Changing an antibody interface against a DUF3006 domain-containing protein

The starting design is an antibody Fv modelled against a DUF3006 domain-containing protein from Rossellomorea, possibly just one domain of it.

Target sequence: MNSGKYTVDQIENGIALLLWREEEEVRKELPVSMFPFKVKEGDIIKVINSGGELKFTQLKEETEAARKKADDLLNKLINKNK

Starting design: VH: EVQLVESGGGLVQPGGSLRLSCAASGFFIRLDVIHWVRQAPGKGLEWVASIMPSLDVTSYADSVKGRFTISADTSKNTAYLQMNSLRAEDTAVYYCARQEYDESSDPGSYRYYWGQGTLVTVSS VL: DIQMTQSPSSLSASVGDRVTITCRASQSSNIPVAWYQQKPGKAPKLLIYSTSNLQSGVPSRFSGSRSGTDFTLTISSLQPEDFATYYCQQEGVFRLTFGQGTKVEIK

The predicted pose of the binder on its target:
Amino acid sequence: MNSGKYTVDQIENGIALLLWREEEEVRKELPVSMFPFKVKEGDIIKVINSGGELKFTQLKEETEAARKKADDLLNKLINKNK
Amino acid sequence: EVQLVESGGGLVQPGGSLRLSCAASGFFIRLDVIHWVRQAPGKGLEWVASIMPSLDVTSYADSVKGRFTISADTSKNTAYLQMNSLRAEDTAVYYCARQEYDESSDPGSYRYYWGQGTLVTVSS
Amino acid sequence: DIQMTQSPSSLSASVGDRVTITCRASQSSNIPVAWYQQKPGKAPKLLIYSTSNLQSGVPSRFSGSRSGTDFTLTISSLQPEDFATYYCQQEGVFRLTFGQGTKVEIK
Repeated sequence: MNSGKYTVDQIENGIALLLWREEEEVRKELPVSMFPFKVKEGDIIKVINSGGELKFTQLKEETEAARKKADDLLNKLINKNK
Repeated sequence: EVQLVESGGGLVQPGGSLRLSCAASGFFIRLDVIHWVRQAPGKGLEWVASIMPSLDVTSYADSVKGRFTISADTSKNTAYLQMNSLRAEDTAVYYCARQEYDESSDPGSYRYYWGQGTLVTVSS
Repeated sequence: DIQMTQSPSSLSASVGDRVTITCRASQSSNIPVAWYQQKPGKAPKLLIYSTSNLQSGVPSRFSGSRSGTDFTLTISSLQPEDFATYYCQQEGVFRLTFGQGTKVEIK
């Protein structure tokens, strides 16, 4: 598993699908219980792989920025179609 | 029913090689962590190696790095431990153990299931 | 790397005694601990997982707790079948760390 930033793309039946932000065709699946914190879809997670020792960190500021950007785009599209 | 069955143990000379197998049934190993843990005669439990197939992650104890290789074949639902350059101090019962996530809401909650072990003896 | 220091290394006790075994983690962390019982010639048997959760089929006289970096296994009233060796285990994901073991013997 490459170190880097991942997006939690989908959570189904307790399994999170992570997309590597450097190359989104790289996909990883893991149980949500492996995270030392609660996760939800759209979260951006940093993974550090040090010889098989994984460290997961929530990137709360980047997650909020990405959600705000998506909300602003949606609102722009809704207002354009009024 | 969850079962883990180790095989491939035996008597081997120093410098030799063995391949251990851990055949799993009652669950699929792809999303779990499979460990090898050994116990030398009269000694405590010593973690050896781990694999999680879905993440393509392996880790090793310092005492076995460069000599042992853990792998998995998810199509056969089996994990392996390839042991090379064996030494007398590698003599032990080798267990495989399943680390399953608990479906409760608590992060980091796991259940553990053990096989019966396979004996490896390294002796002249 | 977290080290697990288990104490005592052995103890003698009588049937009916309250027995306490401690594992101390070398660093503070949120990583839980499992406890195992092992009898000669058998695989370890899980007693407690996630620090305090009793495994199915394990008698209620076994309990687990935590105070800071100290993890404790307690047997409230020792039974003849409880004479065995006990191990704590740090529940890391890709690395397991075991205590050295505690042998519980008949006094």

Numbering is sequential along each chain, with no antibody scheme applied. Heavy-chain CDR-H1 and CDR-H2 lie against the target strand around Glu29, with CDR-H2 also reaching target Met1 and Gly52. CDR-H3 sits by target Pro31 and Ser33, while light-chain CDR-L3 meets target Met34, Glu53 and Leu54. All structures here, and every verdict on whether binding rises, falls or holds, come from computation rather than measurement. Each trial is compared with the working design, the best so far.

Trial 1 makes heavy-chain p.Leu55Asn/p.Tyr101Phe. Leu55 in CDR-H2 packs against target Met1, Lys28 and Leu30 and shares a backbone hydrogen bond with Met1, while Tyr101 in CDR-H3 rests on target Pro31. Computed binding goes down sharply, and the variant has no reliable placement on the target. A polar asparagine may cover that greasy surface poorly, though paired changes cannot be judged separately.

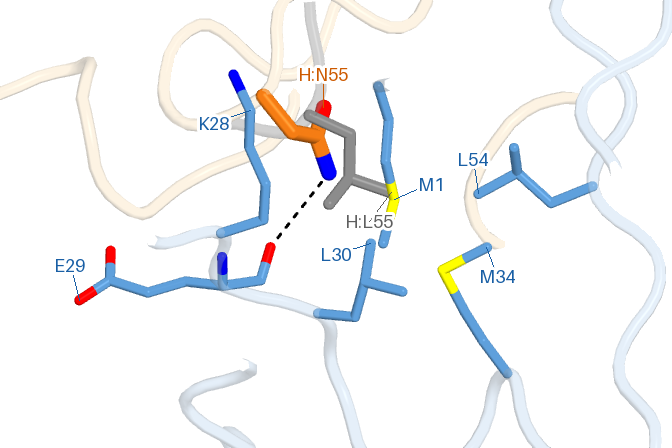
Heavy-chain p.Leu55Asn near target Met1, Lys28 and Leu30, with the old side chain gray, the new one orange and target residues blue. In every panel, a dashed line is a polar contact in that particular model; some don't hold up in repeat predictions, and the text doesn't count them.

Trial 2 tries light-chain p.Val93Ala/p.Arg95Phe in CDR-L3. Val93 grazes target Met34, and Arg95 forms a salt bridge with target Glu53. Predicted affinity is far lower, with no dependable docking. Alanine offers less nonpolar surface, and a rigid ring may fit badly beside Glu53; either could be responsible.

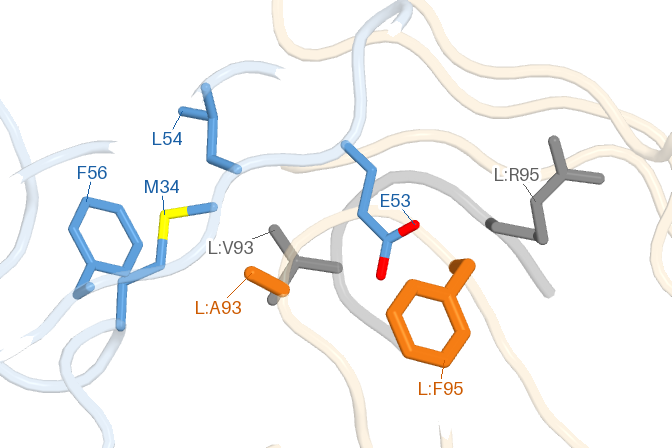
Light-chain p.Val93Ala/p.Arg95Phe with target Met34, Glu53, Leu54 and Phe56.

In trial 3, heavy-chain p.Ser59Ala/p.Tyr101Arg replaces a CDR-H2 serine lying against target Gly52 and the tyrosine on target Pro31. The pair is predicted to destabilize the complex greatly, leaving its geometry uncertain. Aromatic rings stack well on proline, so a charged arginine may be a poor substitute, and the lost serine hydroxyl could also matter.

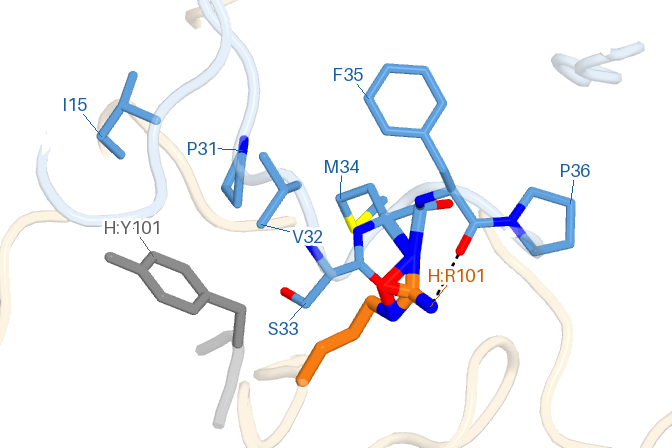
Heavy-chain p.Tyr101Arg with target Pro31, Ser33 and Met34.

Trial 4 is heavy-chain p.Leu31Phe/p.Leu55Tyr. Leu31 in CDR-H1 contacts target Ile15 and Glu29, and Leu55 lies on target Met1, Lys28 and Leu30. Computed binding falls steeply, and no trustworthy arrangement emerges. Both replacements are bulky aromatics, so crowding at one or both sites is plausible.

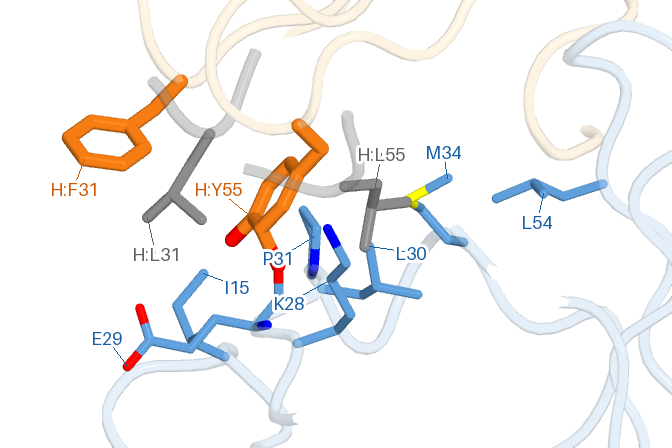
Heavy-chain p.Leu31Phe/p.Leu55Tyr with target Ile15, Lys28, Glu29 and Leu30.

Trial 5 combines heavy-chain p.Tyr110Leu with light-chain p.Phe94Arg. Tyr110 in CDR-H3 only brushes target Ser33, whereas Phe94 in CDR-L3 sits against target Met34, Gly52 and Leu54. Predicted affinity is much lower, and the docking is unresolved. Putting a charge on a nonpolar patch is the more obvious suspect, although the tyrosine might help support its loop.

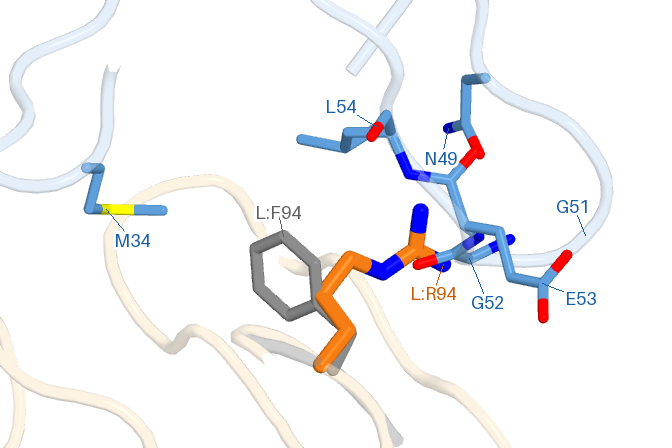
Light-chain p.Phe94Arg, overlaid on the working design's pose, with target Met34, Gly52 and Leu54.

Trial 6 brings heavy-chain p.Leu31Val/p.Pro107Glu. Leu31 touches target Ile15 and Glu29, and Pro107 in CDR-H3 skims target Ser33 and the loop from Phe35 to Lys38. Computed binding goes down by a wide margin, without a credible pose. Valine may be too short to reach Ile15, while replacing proline may loosen CDR-H3.

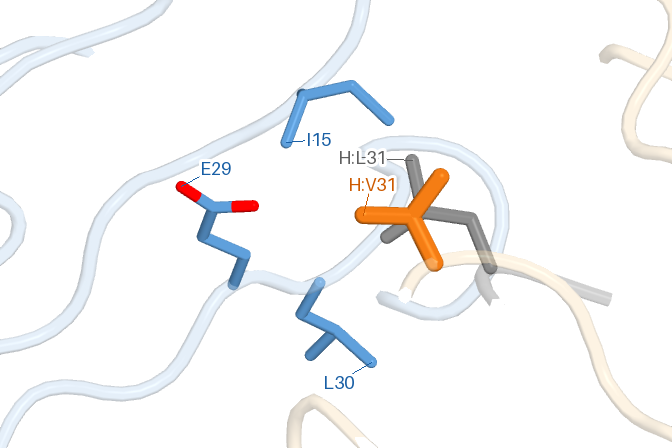
Heavy-chain p.Leu31Val with target Ile15, Glu29 and Leu30.

In trial 7 the changes are heavy-chain p.Val57Glu/p.Tyr101Ser. Val57 in CDR-H2 lies against target Met1, Gly52 and Leu54, and Tyr101 covers target Pro31. The complex is predicted to be strongly destabilized, and its structure cannot be pinned down. Both changes put polar groups against largely nonpolar surface, which probably costs packing.

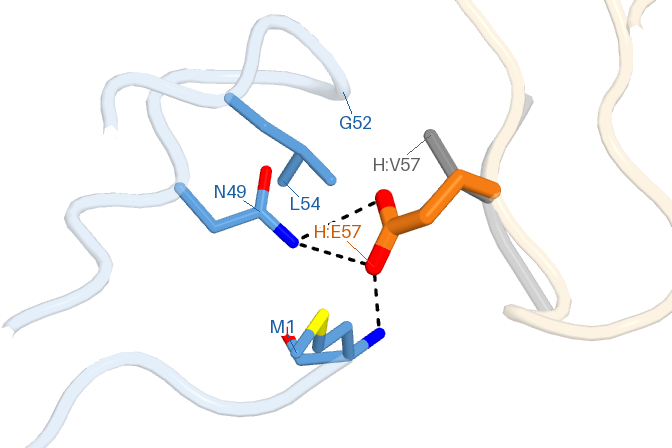
Heavy-chain p.Val57Glu with target Met1, Gly52 and Leu54.

Trial 8 makes heavy-chain p.Arg30Leu/p.Ser105Arg/p.Tyr110Arg. Arg30 in CDR-H1 pairs with target Glu29, while Ser105 and Tyr110 in CDR-H3 lightly touch target Lys38 and Ser33, respectively. Predicted affinity drops far below the working design's, with no convincing placement. Leucine cannot keep the salt bridge, and an arginine near Lys38 could add repulsion.

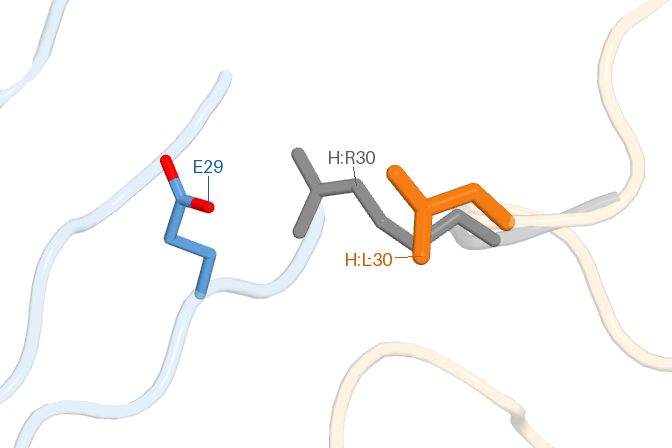
Heavy-chain p.Arg30Leu, overlaid on the working design's pose, with target Glu29.

Trial 9 tests heavy-chain p.Arg30Ser/p.Tyr101Asn/p.Asp102Pro. Arg30 supplies the salt bridge to target Glu29, Tyr101 rests on target Pro31, and Asp102 in CDR-H3 grazes target Ser33. Computed binding goes down heavily, and the pose is again uncertain. Losing both the charge pair and the ring could explain this, so little can be concluded about the proline.

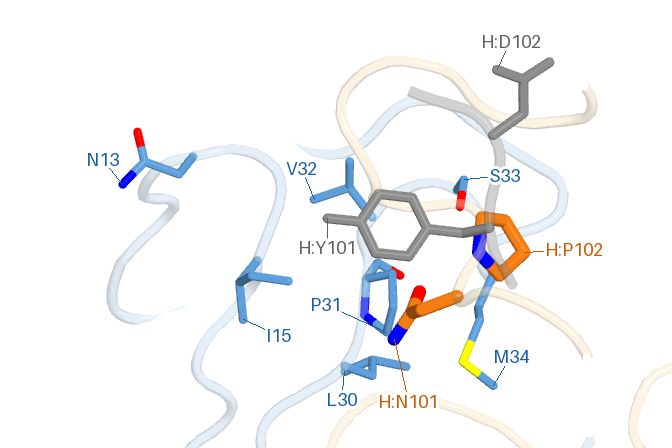
Heavy-chain p.Tyr101Asn/p.Asp102Pro, overlaid on the working design's pose, with target Pro31, Ser33 and Met34.

Trial 10 joins heavy-chain p.Thr58Asn/p.Ser109Tyr to light-chain p.Phe94Val. Thr58 in CDR-H2 skims target Gly51 and Gly52, Ser109 in CDR-H3 skims target Ser33, and Phe94 packs against target Met34, Gly52 and Leu54. Predicted affinity is far lower, with no reliable model of the complex. Valine is nonpolar but may be too small to replace the ring, and the heavy-chain changes could contribute.

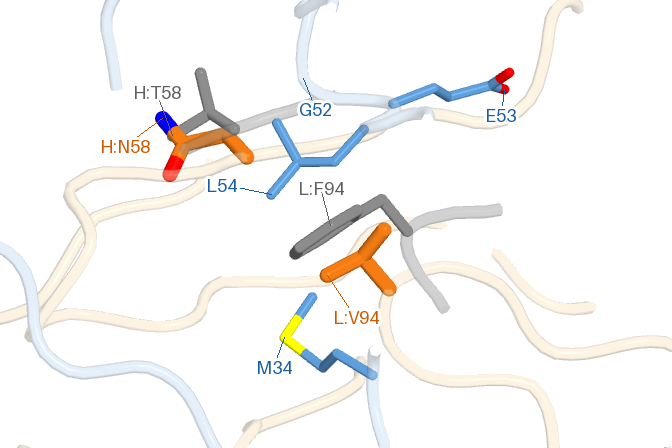
Light-chain p.Phe94Val and heavy-chain p.Thr58Asn with target Met34, Gly52 and Leu54.

Trial 11 is heavy-chain p.Ser54Thr/p.Asp56Glu/p.Ser109Tyr. In CDR-H2, Ser54 hydrogen-bonds to the backbone of target Glu29, and Asp56 bonds backbone to backbone with target Met1; Ser109 is marginally in touch with target Ser33. The set is predicted to destabilize the complex severely, and no firm pose results. Threonine's extra methyl might disturb a close fit, but the tyrosine shared with trial 10 is also suspect.

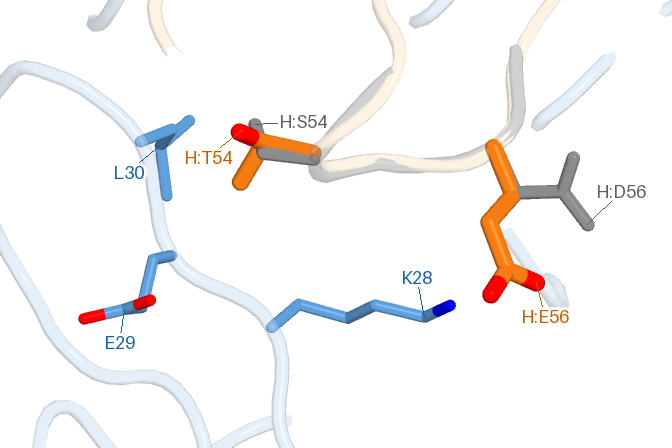
Heavy-chain p.Ser54Thr/p.Asp56Glu, overlaid on the working design's pose, with target Lys28, Glu29 and Leu30.

Trial 12 pairs heavy-chain p.Tyr101Phe with light-chain p.Arg95Ile, altering the ring on target Pro31 and the salt bridge to target Glu53. Computed binding goes up, and both changes enter the working design. Phe101 now contacts target Met34 as well as Pro31, Ile95 packs against Glu53, and heavy-chain Ser59 gains a hydrogen bond to the backbone of target Gly52. A ring without a hydroxyl may settle better on this nonpolar surface, and the salt bridge appears dispensable. Since trial 1 also contained Phe101, suspicion there shifts toward heavy-chain Asn55.

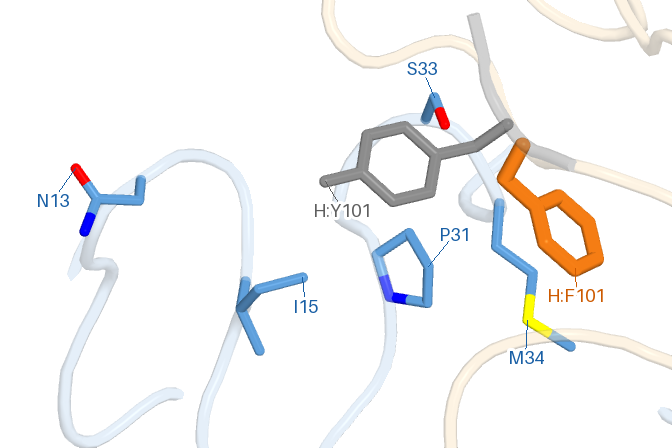
Heavy-chain p.Tyr101Phe with target Pro31, Ser33 and Met34.

Trial 13 combines heavy-chain p.Asp102Pro with light-chain p.Val93Leu. In the working design, Asp102 hydrogen-bonds through its backbone to target Ser33, and Val93 just reaches target Met34. Predicted affinity is higher, so both are carried forward. Pro102 keeps the hydrogen bond, and Leu93 packs against target Met34 and Phe56. Heavy-chain Glu103 gains contact with target Asn13, while heavy-chain Leu55 loses one with Met34. The longer leucine probably fills the nonpolar patch better, and proline may steady CDR-H3, though neither is isolated.

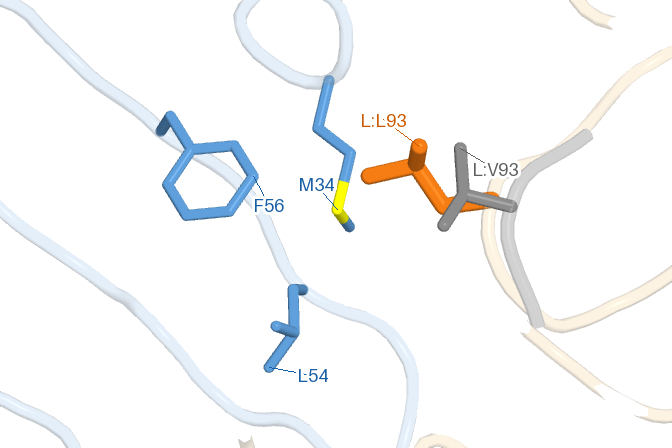
Light-chain p.Val93Leu with target Met34, Leu54 and Phe56.

Trial 14 makes heavy-chain p.Ser54Gly/p.Asp56Asn and light-chain p.Phe94Met. Ser54 and Asp56 bond to the backbone at target Glu29 and Met1, respectively, and Phe94 lies on target Met34 and Leu54. Computed binding falls a long way, and the docking becomes unreliable. Glycine removes the hydrogen-bonding hydroxyl, and flexible methionine may not match a flat ring, but the cause cannot be assigned.

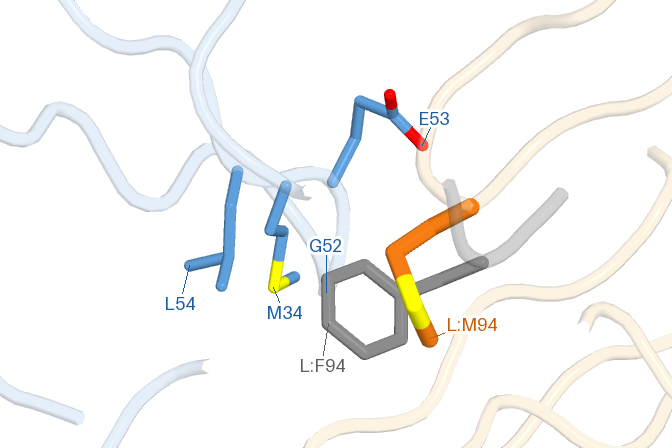
Light-chain p.Phe94Met with target Met34, Glu53 and Leu54.

Trial 15 tries heavy-chain p.Asp56Glu/p.Gly108Phe. Asp56 and the CDR-H3 residue Gly108 make backbone-to-backbone hydrogen bonds with target Met1 and Ser33, respectively. Predicted affinity is about the same, and the working design stands. In place of those bonds, Glu56 forms a salt bridge with target Lys28 and Phe108 leans on target Pro36. Gains and losses may cancel, and Glu56 alone seems unlikely to explain trial 11.

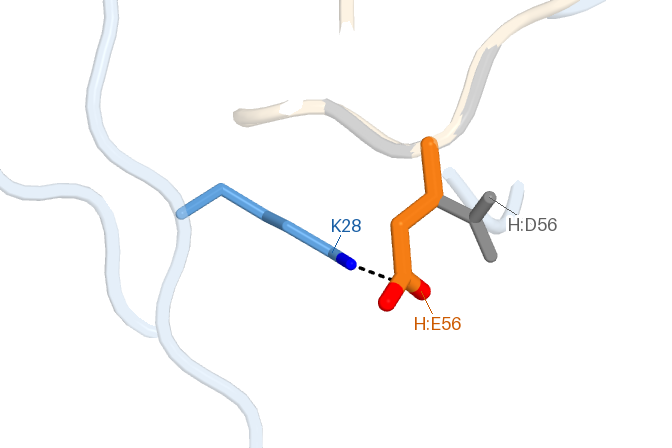
Heavy-chain p.Asp56Glu with target Lys28.

In trial 16, heavy-chain p.Phe101Met/p.Pro107Met replaces the ring on target Pro31 and Met34 and the proline now resting on target Pro36 and Phe37. The complex is predicted to be much less stable. Met101 keeps the same partners, but Met107 merely grazes target Ser33. Heavy-chain Gly108 loses its backbone bond to Ser33, and heavy-chain Glu103 leaves target Asn13. This suggests that Pro107 holds the loop in shape, consistent with trial 6, although losing the aromatic ring may also count.

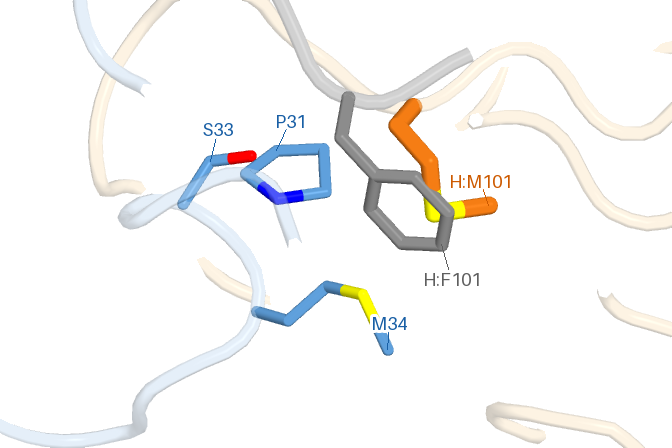
Heavy-chain p.Phe101Met with target Pro31, Ser33 and Met34.

Trial 17 brings heavy-chain p.Glu103Ile/p.Ser109Leu together with light-chain p.Ile31Lys. Glu103 in CDR-H3 packs against target Asn13 and Gly14 and hydrogen-bonds to the Gly14 backbone; Ser109 and the CDR-L1 residue Ile31 have no persistent target contact. Computed binding goes up, and all three changes are kept. Ile103 only brushes Asn13 and Gly14, and Leu109 and Lys31 make no lasting contact. Elsewhere, light-chain Leu93 and Phe94 gain backbone hydrogen bonds to target Glu53, with Phe94 also packing against it, while heavy-chain Val57 leaves target Gly52 and Leu54. The new side chains' own contacts do not explain the gain, which may reflect a shift in seating.

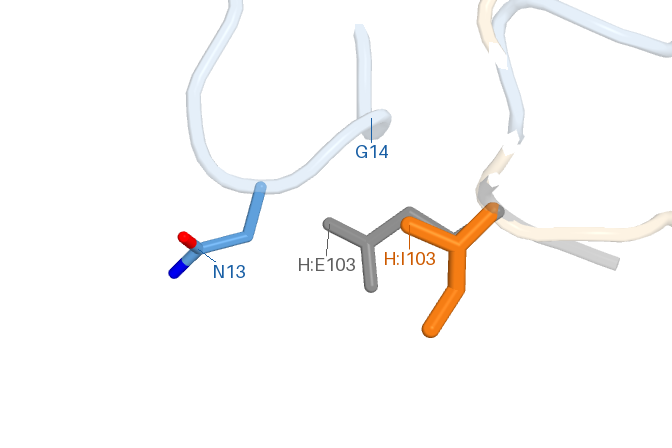
Heavy-chain p.Glu103Ile with target Asn13 and Gly14.

Trial 18 is heavy-chain p.Phe28Thr/p.Pro53Thr/p.Ser105Asp. Phe28 in CDR-H1 and Pro53 in CDR-H2 have no lasting target contact, and Ser105 skims target Val32 and Lys38. Computed binding is essentially unchanged, so the changes are not kept. The threonines remain out of steady contact, and Asp105 stays peripheral. Heavy-chain Asp56 gains a salt bridge with target Lys28, while heavy-chain Met52 loses its packing on target Leu30, perhaps an even trade.

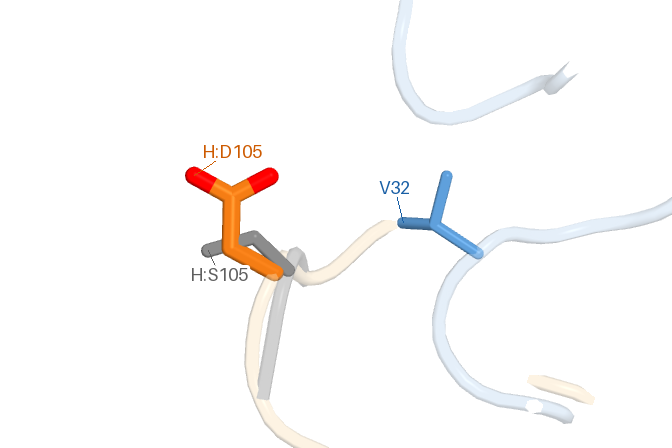
Heavy-chain p.Ser105Asp with target Val32.

The best design overall comes from trial 17 and carries heavy-chain p.Tyr101Phe/p.Asp102Pro/p.Glu103Ile/p.Ser109Leu and light-chain p.Ile31Lys/p.Val93Leu/p.Arg95Ile. Its predicted affinity is far higher than the starting design's, and its interface is modelled with confidence.

Final design: VH: EVQLVESGGGLVQPGGSLRLSCAASGFFIRLDVIHWVRQAPGKGLEWVASIMPSLDVTSYADSVKGRFTISADTSKNTAYLQMNSLRAEDTAVYYCARQEFPISSDPGLYRYYWGQGTLVTVSS VL: DIQMTQSPSSLSASVGDRVTITCRASQSSNKPVAWYQQKPGKAPKLLIYSTSNLQSGVPSRFSGSRSGTDFTLTISSLQPEDFATYYCQQEGLFILTFGQGTKVEIK

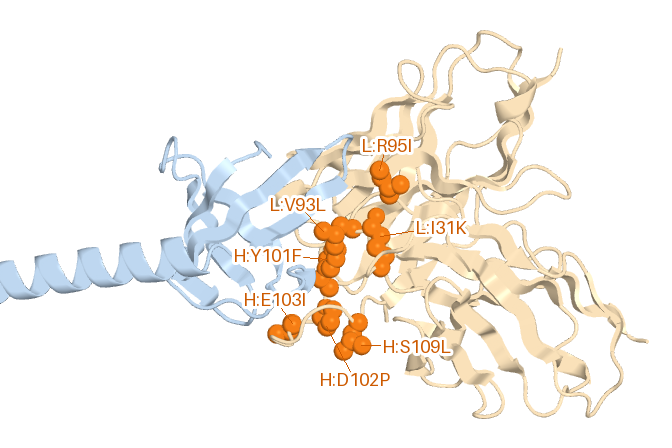
The whole final complex, with the target pale blue, the binder pale orange and side chains that differ from the start as orange spheres.

The predictions favor a binder that covers the target's nonpolar surface at Pro31, Met34, Leu54 and Phe56, using phenylalanine at heavy-chain 101 and light-chain 94 and leucine at light-chain 93. Target Glu53 is well served by packing and backbone hydrogen bonds from CDR-L3, including light-chain Ile95, without a salt bridge.

Along the target strand from Lys28 to Leu30, they favor keeping heavy-chain Arg30 for its charge, Leu31, Met52 and Leu55 for packing, and Ser54 for its small hydrogen-bonding side chain. Heavy-chain Ser59 bonds similarly to target Gly52. In CDR-H3, they favor Pro102 at target Ser33 and Pro107 on target Pro36 and Phe37, with Asp106 pairing with target Lys38.

Because changes came in groups, the cautions are inferences. The predictions argue against polar or much smaller residues at heavy-chain 101 and light-chain 94, resizing heavy-chain Leu31, polar or bulky replacements for heavy-chain Leu55, and giving up heavy-chain Arg30, Ser54 or Pro107.